The target is the TipAS antibiotic-recognition domain-containing protein of Coprococcus hominis.

Target sequence: MKKVLTPTLRNSLSGDAQNLVKRIQEYITQNLYTCTNKILRGLGKMYSGGGDITTNIDAYGGEGTAIFVANAIEIYCDNAE

Starting antibody Fv, numbered sequentially along each chain: VH: QVQLVQSGAEVKKPGSSVKVSCKASGGTISNYLISWVRQAPGQGLEWMGWIISANDVTNYAQKFQGRVIITADESSNTAYMELNSLKSEDTAVYYCAKSNMLTIIGDGFDFHFYFDIWGQGTMVTVSS VL: DIVLTQTPLSLPVSLGDQASISCRSSQSVFKLIGNTQLHWYLQKPGQSPKLLIYKVSNRFSGVPDRFSGSGSGTDFTLKISRVEAEDLGVYFCSQLLKRLIFTFGAGTKLELK

Co-folded model of the target and the binder:
Amino acid sequence: MKKVLTPTLRNSLSGDAQNLVKRIQEYITQNLYTCTNKILRGLGKMYSGGGDITTNIDAYGGEGTAIFVANAIEIYCDNAE
Amino acid sequence: QVQLVQSGAEVKKPGSSVKVSCKASGGTISNYLISWVRQAPGQGLEWMGWIISANDVTNYAQKFQGRVIITADESSNTAYMELNSLKSEDTAVYYCAKSNMLTIIGDGFDFHFYFDIWGQGTMVTVSS
Amino acid sequence: DIVLTQTPLSLPVSLGDQASISCRSSQSVFKLIGNTQLHWYLQKPGQSPKLLIYKVSNRFSGVPDRFSGSGSGTDFTLKISRVEAEDLGVYFCSQLLKRLIFTFGAGTKLELK
């Protein structure tokens, strides 16, 4: 997971980014609740929405991390159609 | 700073319903998991259910399944808990509480499913 | 059903005493991304509960370092190195289960002798 978040590997279209999103969705579904693509899109918007979650993600991964993840989620959900 | 402000105390008769509100300020409710937790007089804490308002995903404790309805209205930044078919055993203080959904720590993403901010509580008394 | 058992239910202390509160789960506490989902709350008289310790041993913001949590598997402990008047109240352990279900222990009342 951390490898995909580094600035040198940030491409929301990349196989690594798409696999990260898939792993997040599978992990949530297996452990917490069924994470449909509709729900996953909502989480992506929450991550990039500018609140505490966005700030915490960017503080760890560097500026733009939350946007990178949100974009990867949208691409993943679009491709599943 | 995020605050959760709940509606005022209620006195209800058995068989009726109550709807308690929980308004967020200093934050946006669609960023949170909102749980409802109750405490009968002199007793411990009992989780009732939660909502993820961003997607209207809910989960209810089995004990309350079929009697509790948890909703949210993003336009008013408010969550609601409705408890139906009230009994005297439902006399309690009802709290709303929030969790953040996701952040990054250490080596990756993490989830913060603990209740970091609580409302002030709403006393609901059910008596005949 | 997964149950959290707290002992003691009442813990009388003098100010300045060390206090130790136990929380035992009937099954190993759920780990989410490698983190054990066992938390501690303090409810002071007439107040809402407040988060004290999260994920076994992490102090929440503003919590004094006289509070410490420890444990693994099924057995967890909250310690207060020197009890102050502001520490009096009821301590609850809590855990997150799969399917994002929450449970609480029955509470431990920390009170003056």

All structures and outcomes described here are computational predictions, and none has been measured.

In the first trial, heavy T103V leaves the binder, by prediction, no more or less sticky toward the target. This CDR-H3 threonine rests against target N56, whereas valine, similar in shape but lacking the hydroxyl, finds no lasting partner. The contact appears dispensable, and the starting design remains the current lead.

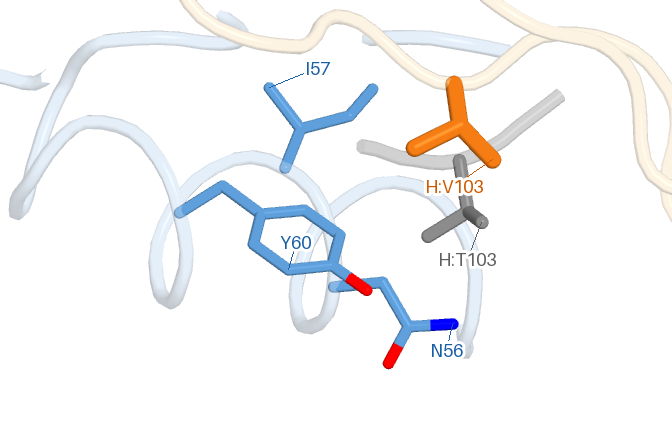
Heavy T103V is shown near target N56, I57 and Y60, with the old side chain gray, the new one orange and target residues blue. Each close-up shows one of several predicted models, with close polar atoms joined by dashes; the discussion ignores those that don't recur across predictions.

Heavy I104V, placed in the current lead, leaves predicted binding where it was. The pose shifts, and this CDR-H3 position trades target I57 for I53, while heavy L102 reaches target M46 and heavy D107 reaches target Y60. Exchanging one hydrophobic partner for another seems to bring no net gain, and the edit is not kept.

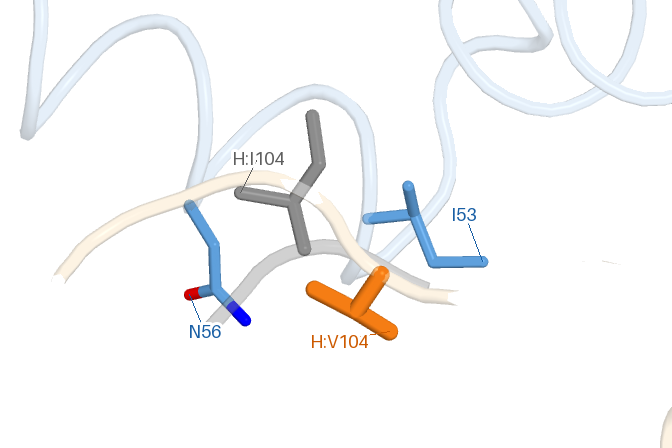
Heavy I104V is shown with target I53 and N56, the old binder laid onto the new pose.

Under light I33G, computed affinity holds steady. In CDR-L1, isoleucine both leans on target Y27 and hydrogen-bonds to it through the backbone. Glycine keeps only the bond, and heavy L102 picks up target I28. The side chain thus looks expendable, although the current lead retains it.

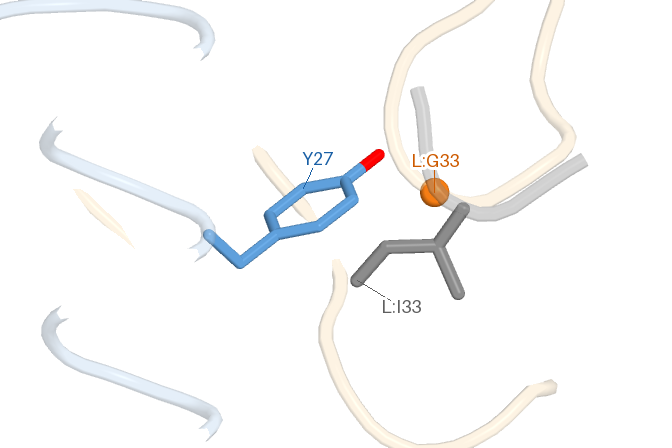
Light I33G is shown beside target Y27.

Together, heavy S30N, heavy N55S and light L100M make the binder about as sticky as before in the model, and are set aside. Heavy position 30 in CDR-H1 still only grazes target M46, and the CDR-L3 methionine preserves leucine's contacts with target L32 and Y33. In CDR-H2, asparagine touches target I39 and bonds to its backbone, while serine meets target K38 instead. The pose moves, with gains that include a backbone bond from heavy L102 to target Y47 and losses that include the bond from light R99 to target N31. These may roughly cancel.

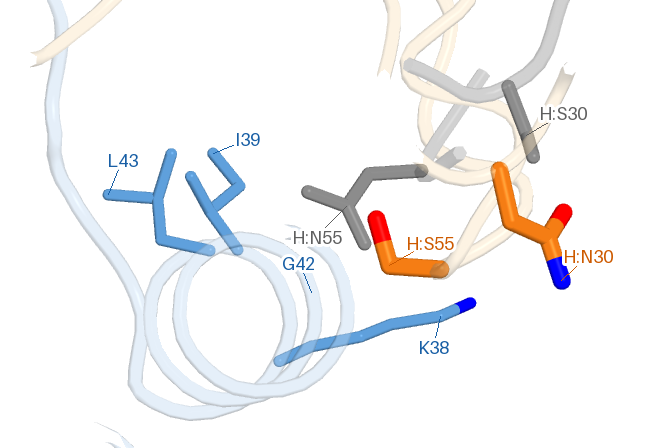
Heavy N55S and S30N are shown with target K38, I39, G42 and L43.

Heavy L102I, heavy G108N and light F30R shift predicted binding unfavorably and are discarded. In the current lead, heavy L102 lies against target Y47, heavy G108 skims target Y60, and light F30 covers target N31. The variant cannot be placed reliably, so contacts do not reveal which edit is responsible.

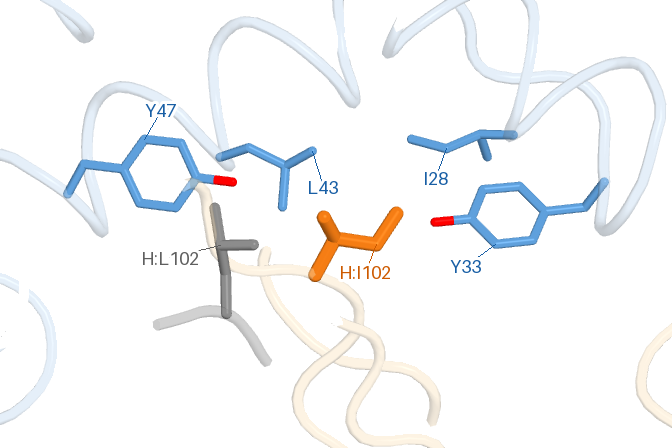
Heavy L102I is shown with target I28, Y33, L43 and Y47.

Under heavy N55R, I104V and D107Y, expected affinity is about the same, and the current lead stands. The original residues meet target I39, target I57 and, faintly, target K2 and Y60, respectively. The variant's pose is too uncertain to say what replaces these contacts.

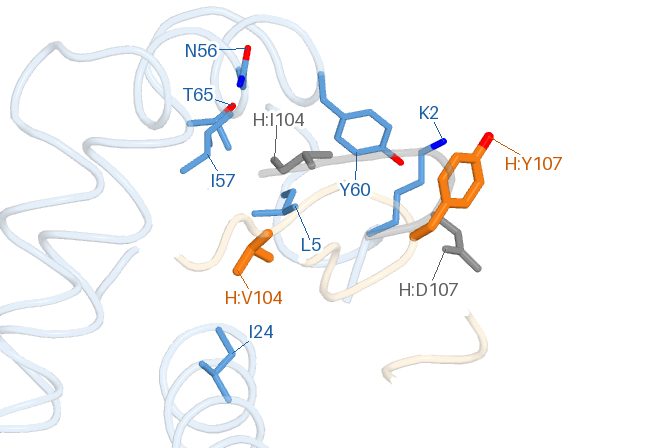
Heavy I104V and D107Y are shown near target K2, N56, I57 and Y60, the variant laid onto the earlier pose.

Heavy I105F renders the binder neither more nor less sticky in the prediction, and is not adopted. The CDR-H3 isoleucine only brushes target Y60. A ring offers more hydrophobic surface, but without a dependable pose it is unclear whether that surface is used.

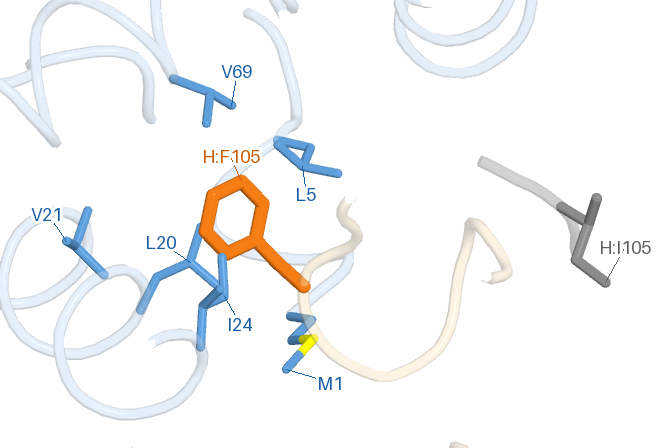
Heavy I105F is shown near target L5, L20, I24 and V69, the variant laid onto the earlier pose.

Heavy T103I, heavy I104Q and light L100F move modelled binding in the unfavorable direction and are dropped. The replaced residues touch target N56, target I57, and target L32 and Y33, respectively. Polar glutamine might suit a hydrophobic neighbor poorly, or phenylalanine might crowd its site, but the pose is unresolved and neither idea can be checked.

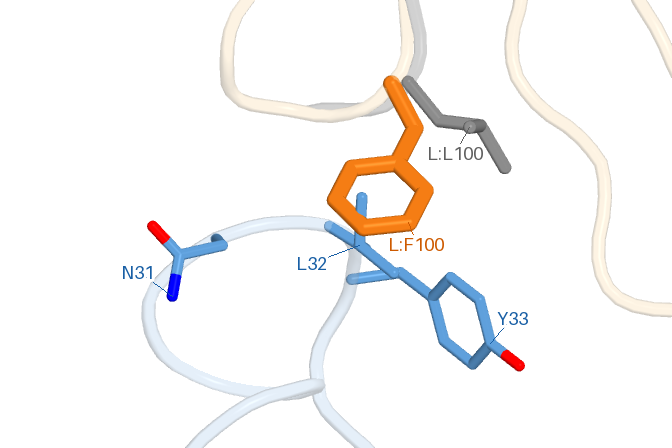
Light L100F is shown with target N31, L32 and Y33, the variant laid onto the earlier pose.

Under heavy N55L, predicted affinity rises sharply, and the variant becomes the current lead. Leucine gives up asparagine's hydrogen bond to the backbone of target I39 but spreads across target I39, G42, L43 and M46. Nearby, heavy V57 gains target Y33. This helical face is largely nonpolar, and glycine leaves room for a side chain to settle, so burying it plausibly outweighs the lost bond. The earlier variants carrying polar serine or charged arginine here showed no such gain.

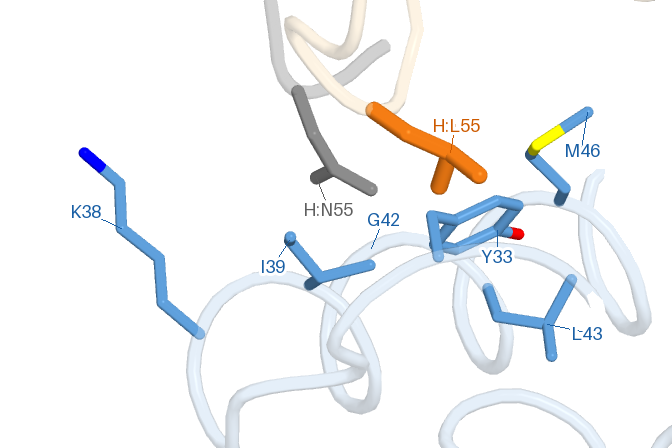
Heavy N55L is shown with target Y33, K38, I39, G42, L43 and M46.

Heavy A54L, I105V and F113K leave the binder less sticky by computation and are rejected. Heavy positions 54 and 105 keep their respective contacts with target M46 and Y60. In CDR-H3, however, lysine fails to maintain the contact that F113 makes with target L32. Replacing a ring with a charge beside leucine is a likely cost, though it is not tested alone.

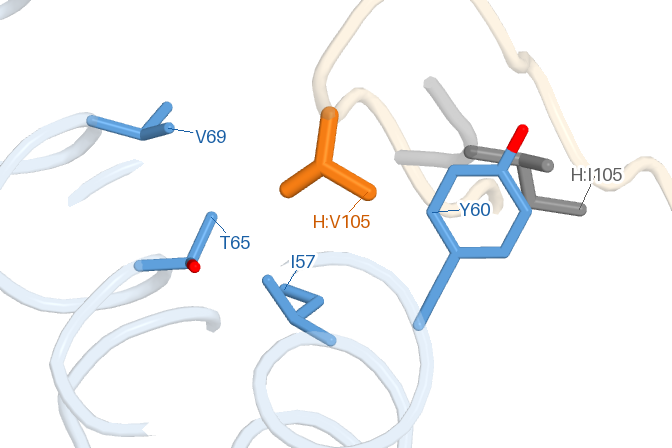
Heavy I105V is shown with target I57, Y60, T65 and V69, the old binder laid onto the new pose.

Heavy L102P, heavy I104L and light I33G leave predicted binding essentially unmoved and are not carried forward. Proline loses leucine's hold on target I28 and Y47, only skirting Y47 and I53. Heavy L104 preserves contacts with target Y47 and V69, and light G33 again keeps just the backbone bond to target Y27. Heavy T103 gains target I53, while heavy L55 loses target L43 and heavy F111 loses target L32. The contacts do not explain why these losses are tolerated.

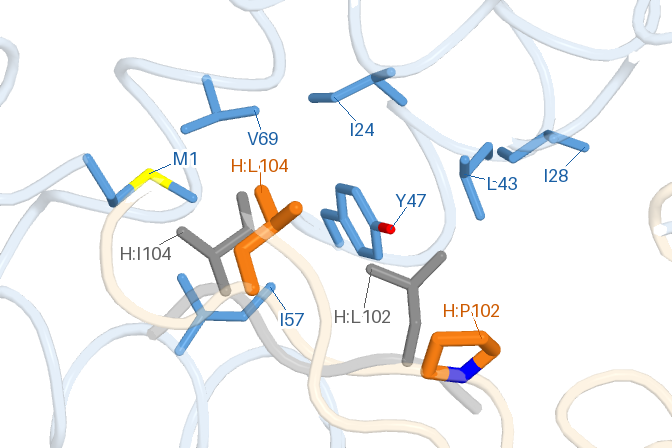
Heavy I104L and L102P are shown with target I28, L43, Y47, I57 and V69.

Under heavy S30T, modelled affinity stays level, and the current lead is unchanged. Both residues sit at the fringe of target M46, where an extra methyl group probably has little to bury.

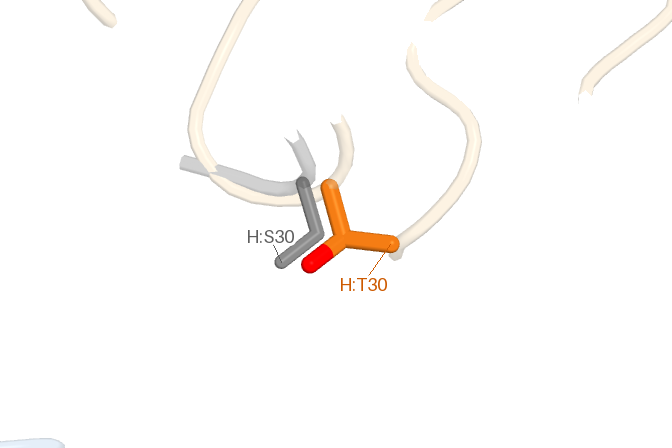
Heavy S30T is shown with no target residue close enough to be drawn.

Heavy L102Y makes the binder stickier in the prediction and gives a new current lead. Leucine contacts target I28 and Y47. Tyrosine keeps I28, extends to target L32, Y33 and L43, and hydrogen-bonds to Y33, while its backbone bonds to Y47. Heavy F111 loses target L32. The ring seems to fill this hydrophobic site more completely, with a partner available for its polar tip.

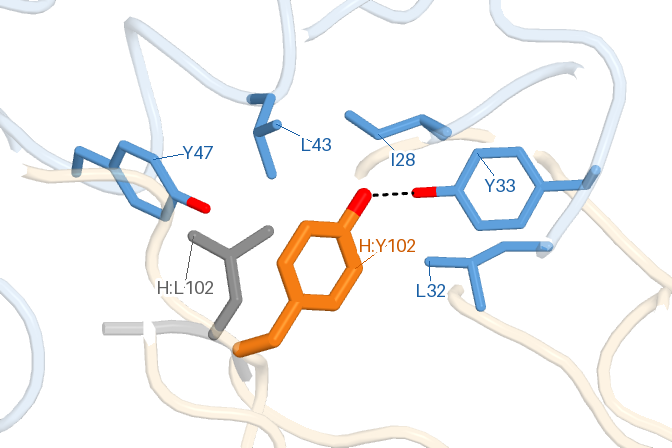
Heavy L102Y is shown with target I28, L32, Y33, L43 and Y47.

Heavy Y102L, light K98R and light R99K shift computed binding unfavorably, so the current lead keeps its tyrosine. Leucine retains target I28 and the backbone bond to Y47 but relinquishes target L32, Y33 and L43, with heavy F111 recovering L32. In CDR-L3, R98 hydrogen-bonds to target N31, which lysine hardly reached, and K99 preserves the backbone bond to N31. Given the preceding trial, removing tyrosine is the probable cause.

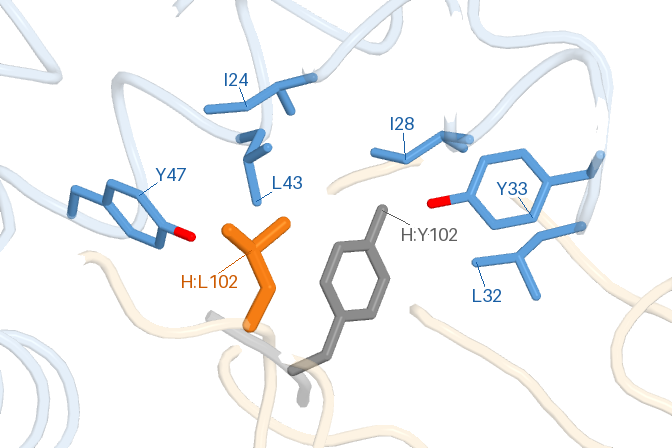
Heavy Y102L is shown with target I24, I28, L32, Y33, L43 and Y47.

Under light I33N, expected affinity is little changed, and the edit is left out. Like glycine, asparagine loses the side-chain contact with target Y27 and keeps the backbone bond. Heavy F111 gains target L32, and light L32 gains target N31. Again, the main chain seems to matter more here than the side chain.

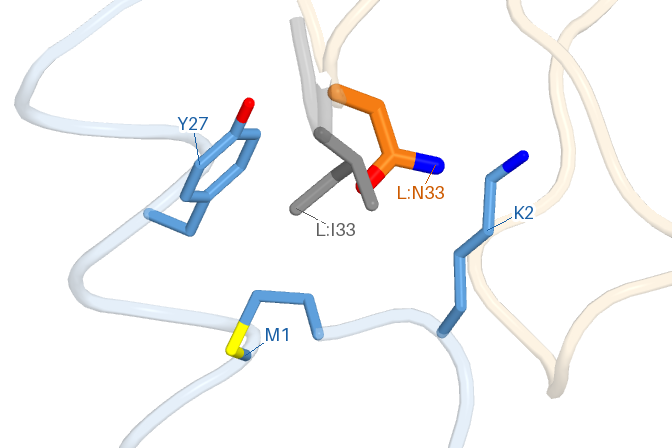
Light I33N is shown with target M1, K2 and Y27.

Heavy A54F, heavy F111D and light R99N render the binder stickier in the model, and all are kept. Where alanine just grazes target M46, phenylalanine lies across target G42, K45 and M46, extending the patch beside heavy L55. Aspartate abandons the contact of F111 with target Y27, and light N99 keeps the backbone bond to target N31. Heavy I104 moves its side-chain contact from target Y47 to Y27, while heavy I105 gains target V4 and a backbone bond with target L5. Both the added ring and the rearranged CDR-H3 could contribute, and their effects cannot be separated.

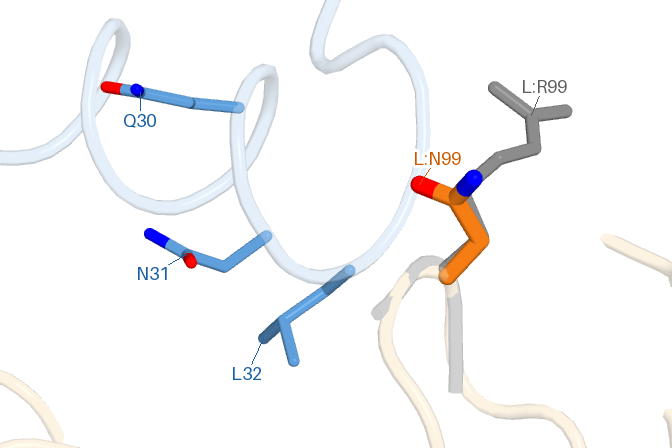
Light R99N is shown with target Q30, N31 and L32.

This variant is the best overall, with a confidently modelled interface and far better predicted binding than the start. It carries heavy A54F, N55L, L102Y and F111D, and light R99N.

Final sequence: VH: QVQLVQSGAEVKKPGSSVKVSCKASGGTISNYLISWVRQAPGQGLEWMGWIISFLDVTNYAQKFQGRVIITADESSNTAYMELNSLKSEDTAVYYCAKSNMYTIIGDGFDDHFYFDIWGQGTMVTVSS VL: DIVLTQTPLSLPVSLGDQASISCRSSQSVFKLIGNTQLHWYLQKPGQSPKLLIYKVSNRFSGVPDRFSGSGSGTDFTLKISRVEAEDLGVYFCSQLLKNLIFTFGAGTKLELK

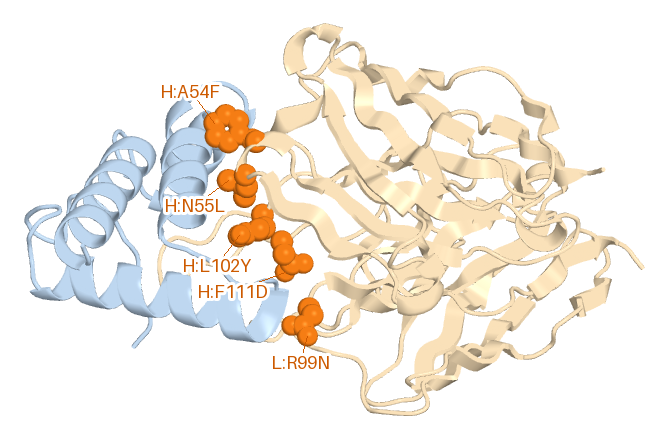
The whole final complex is shown with the target pale blue, the binder pale orange and side chains that differ from the start as orange spheres.

For this target, the predictions favor covering the helical face from target I39 to M46 with nonpolar side chains, chiefly leucine at heavy 55, with phenylalanine at heavy 54 less firmly supported. They also favor tyrosine at heavy 102, which fits among target I28, L32, Y33 and L43 and hydrogen-bonds to Y33. Around these, heavy W50, heavy F113 and light L100 cover target L32 and Y33, heavy I104 and I105 supply further hydrophobic contact, and heavy D107 forms a salt bridge with target R23. Light 33 and 99 bond through their backbones and appear tolerant of different side chains. The predictions argue against a polar residue at heavy 55, a return to leucine at heavy 102 and, more tentatively, a charge at heavy 113.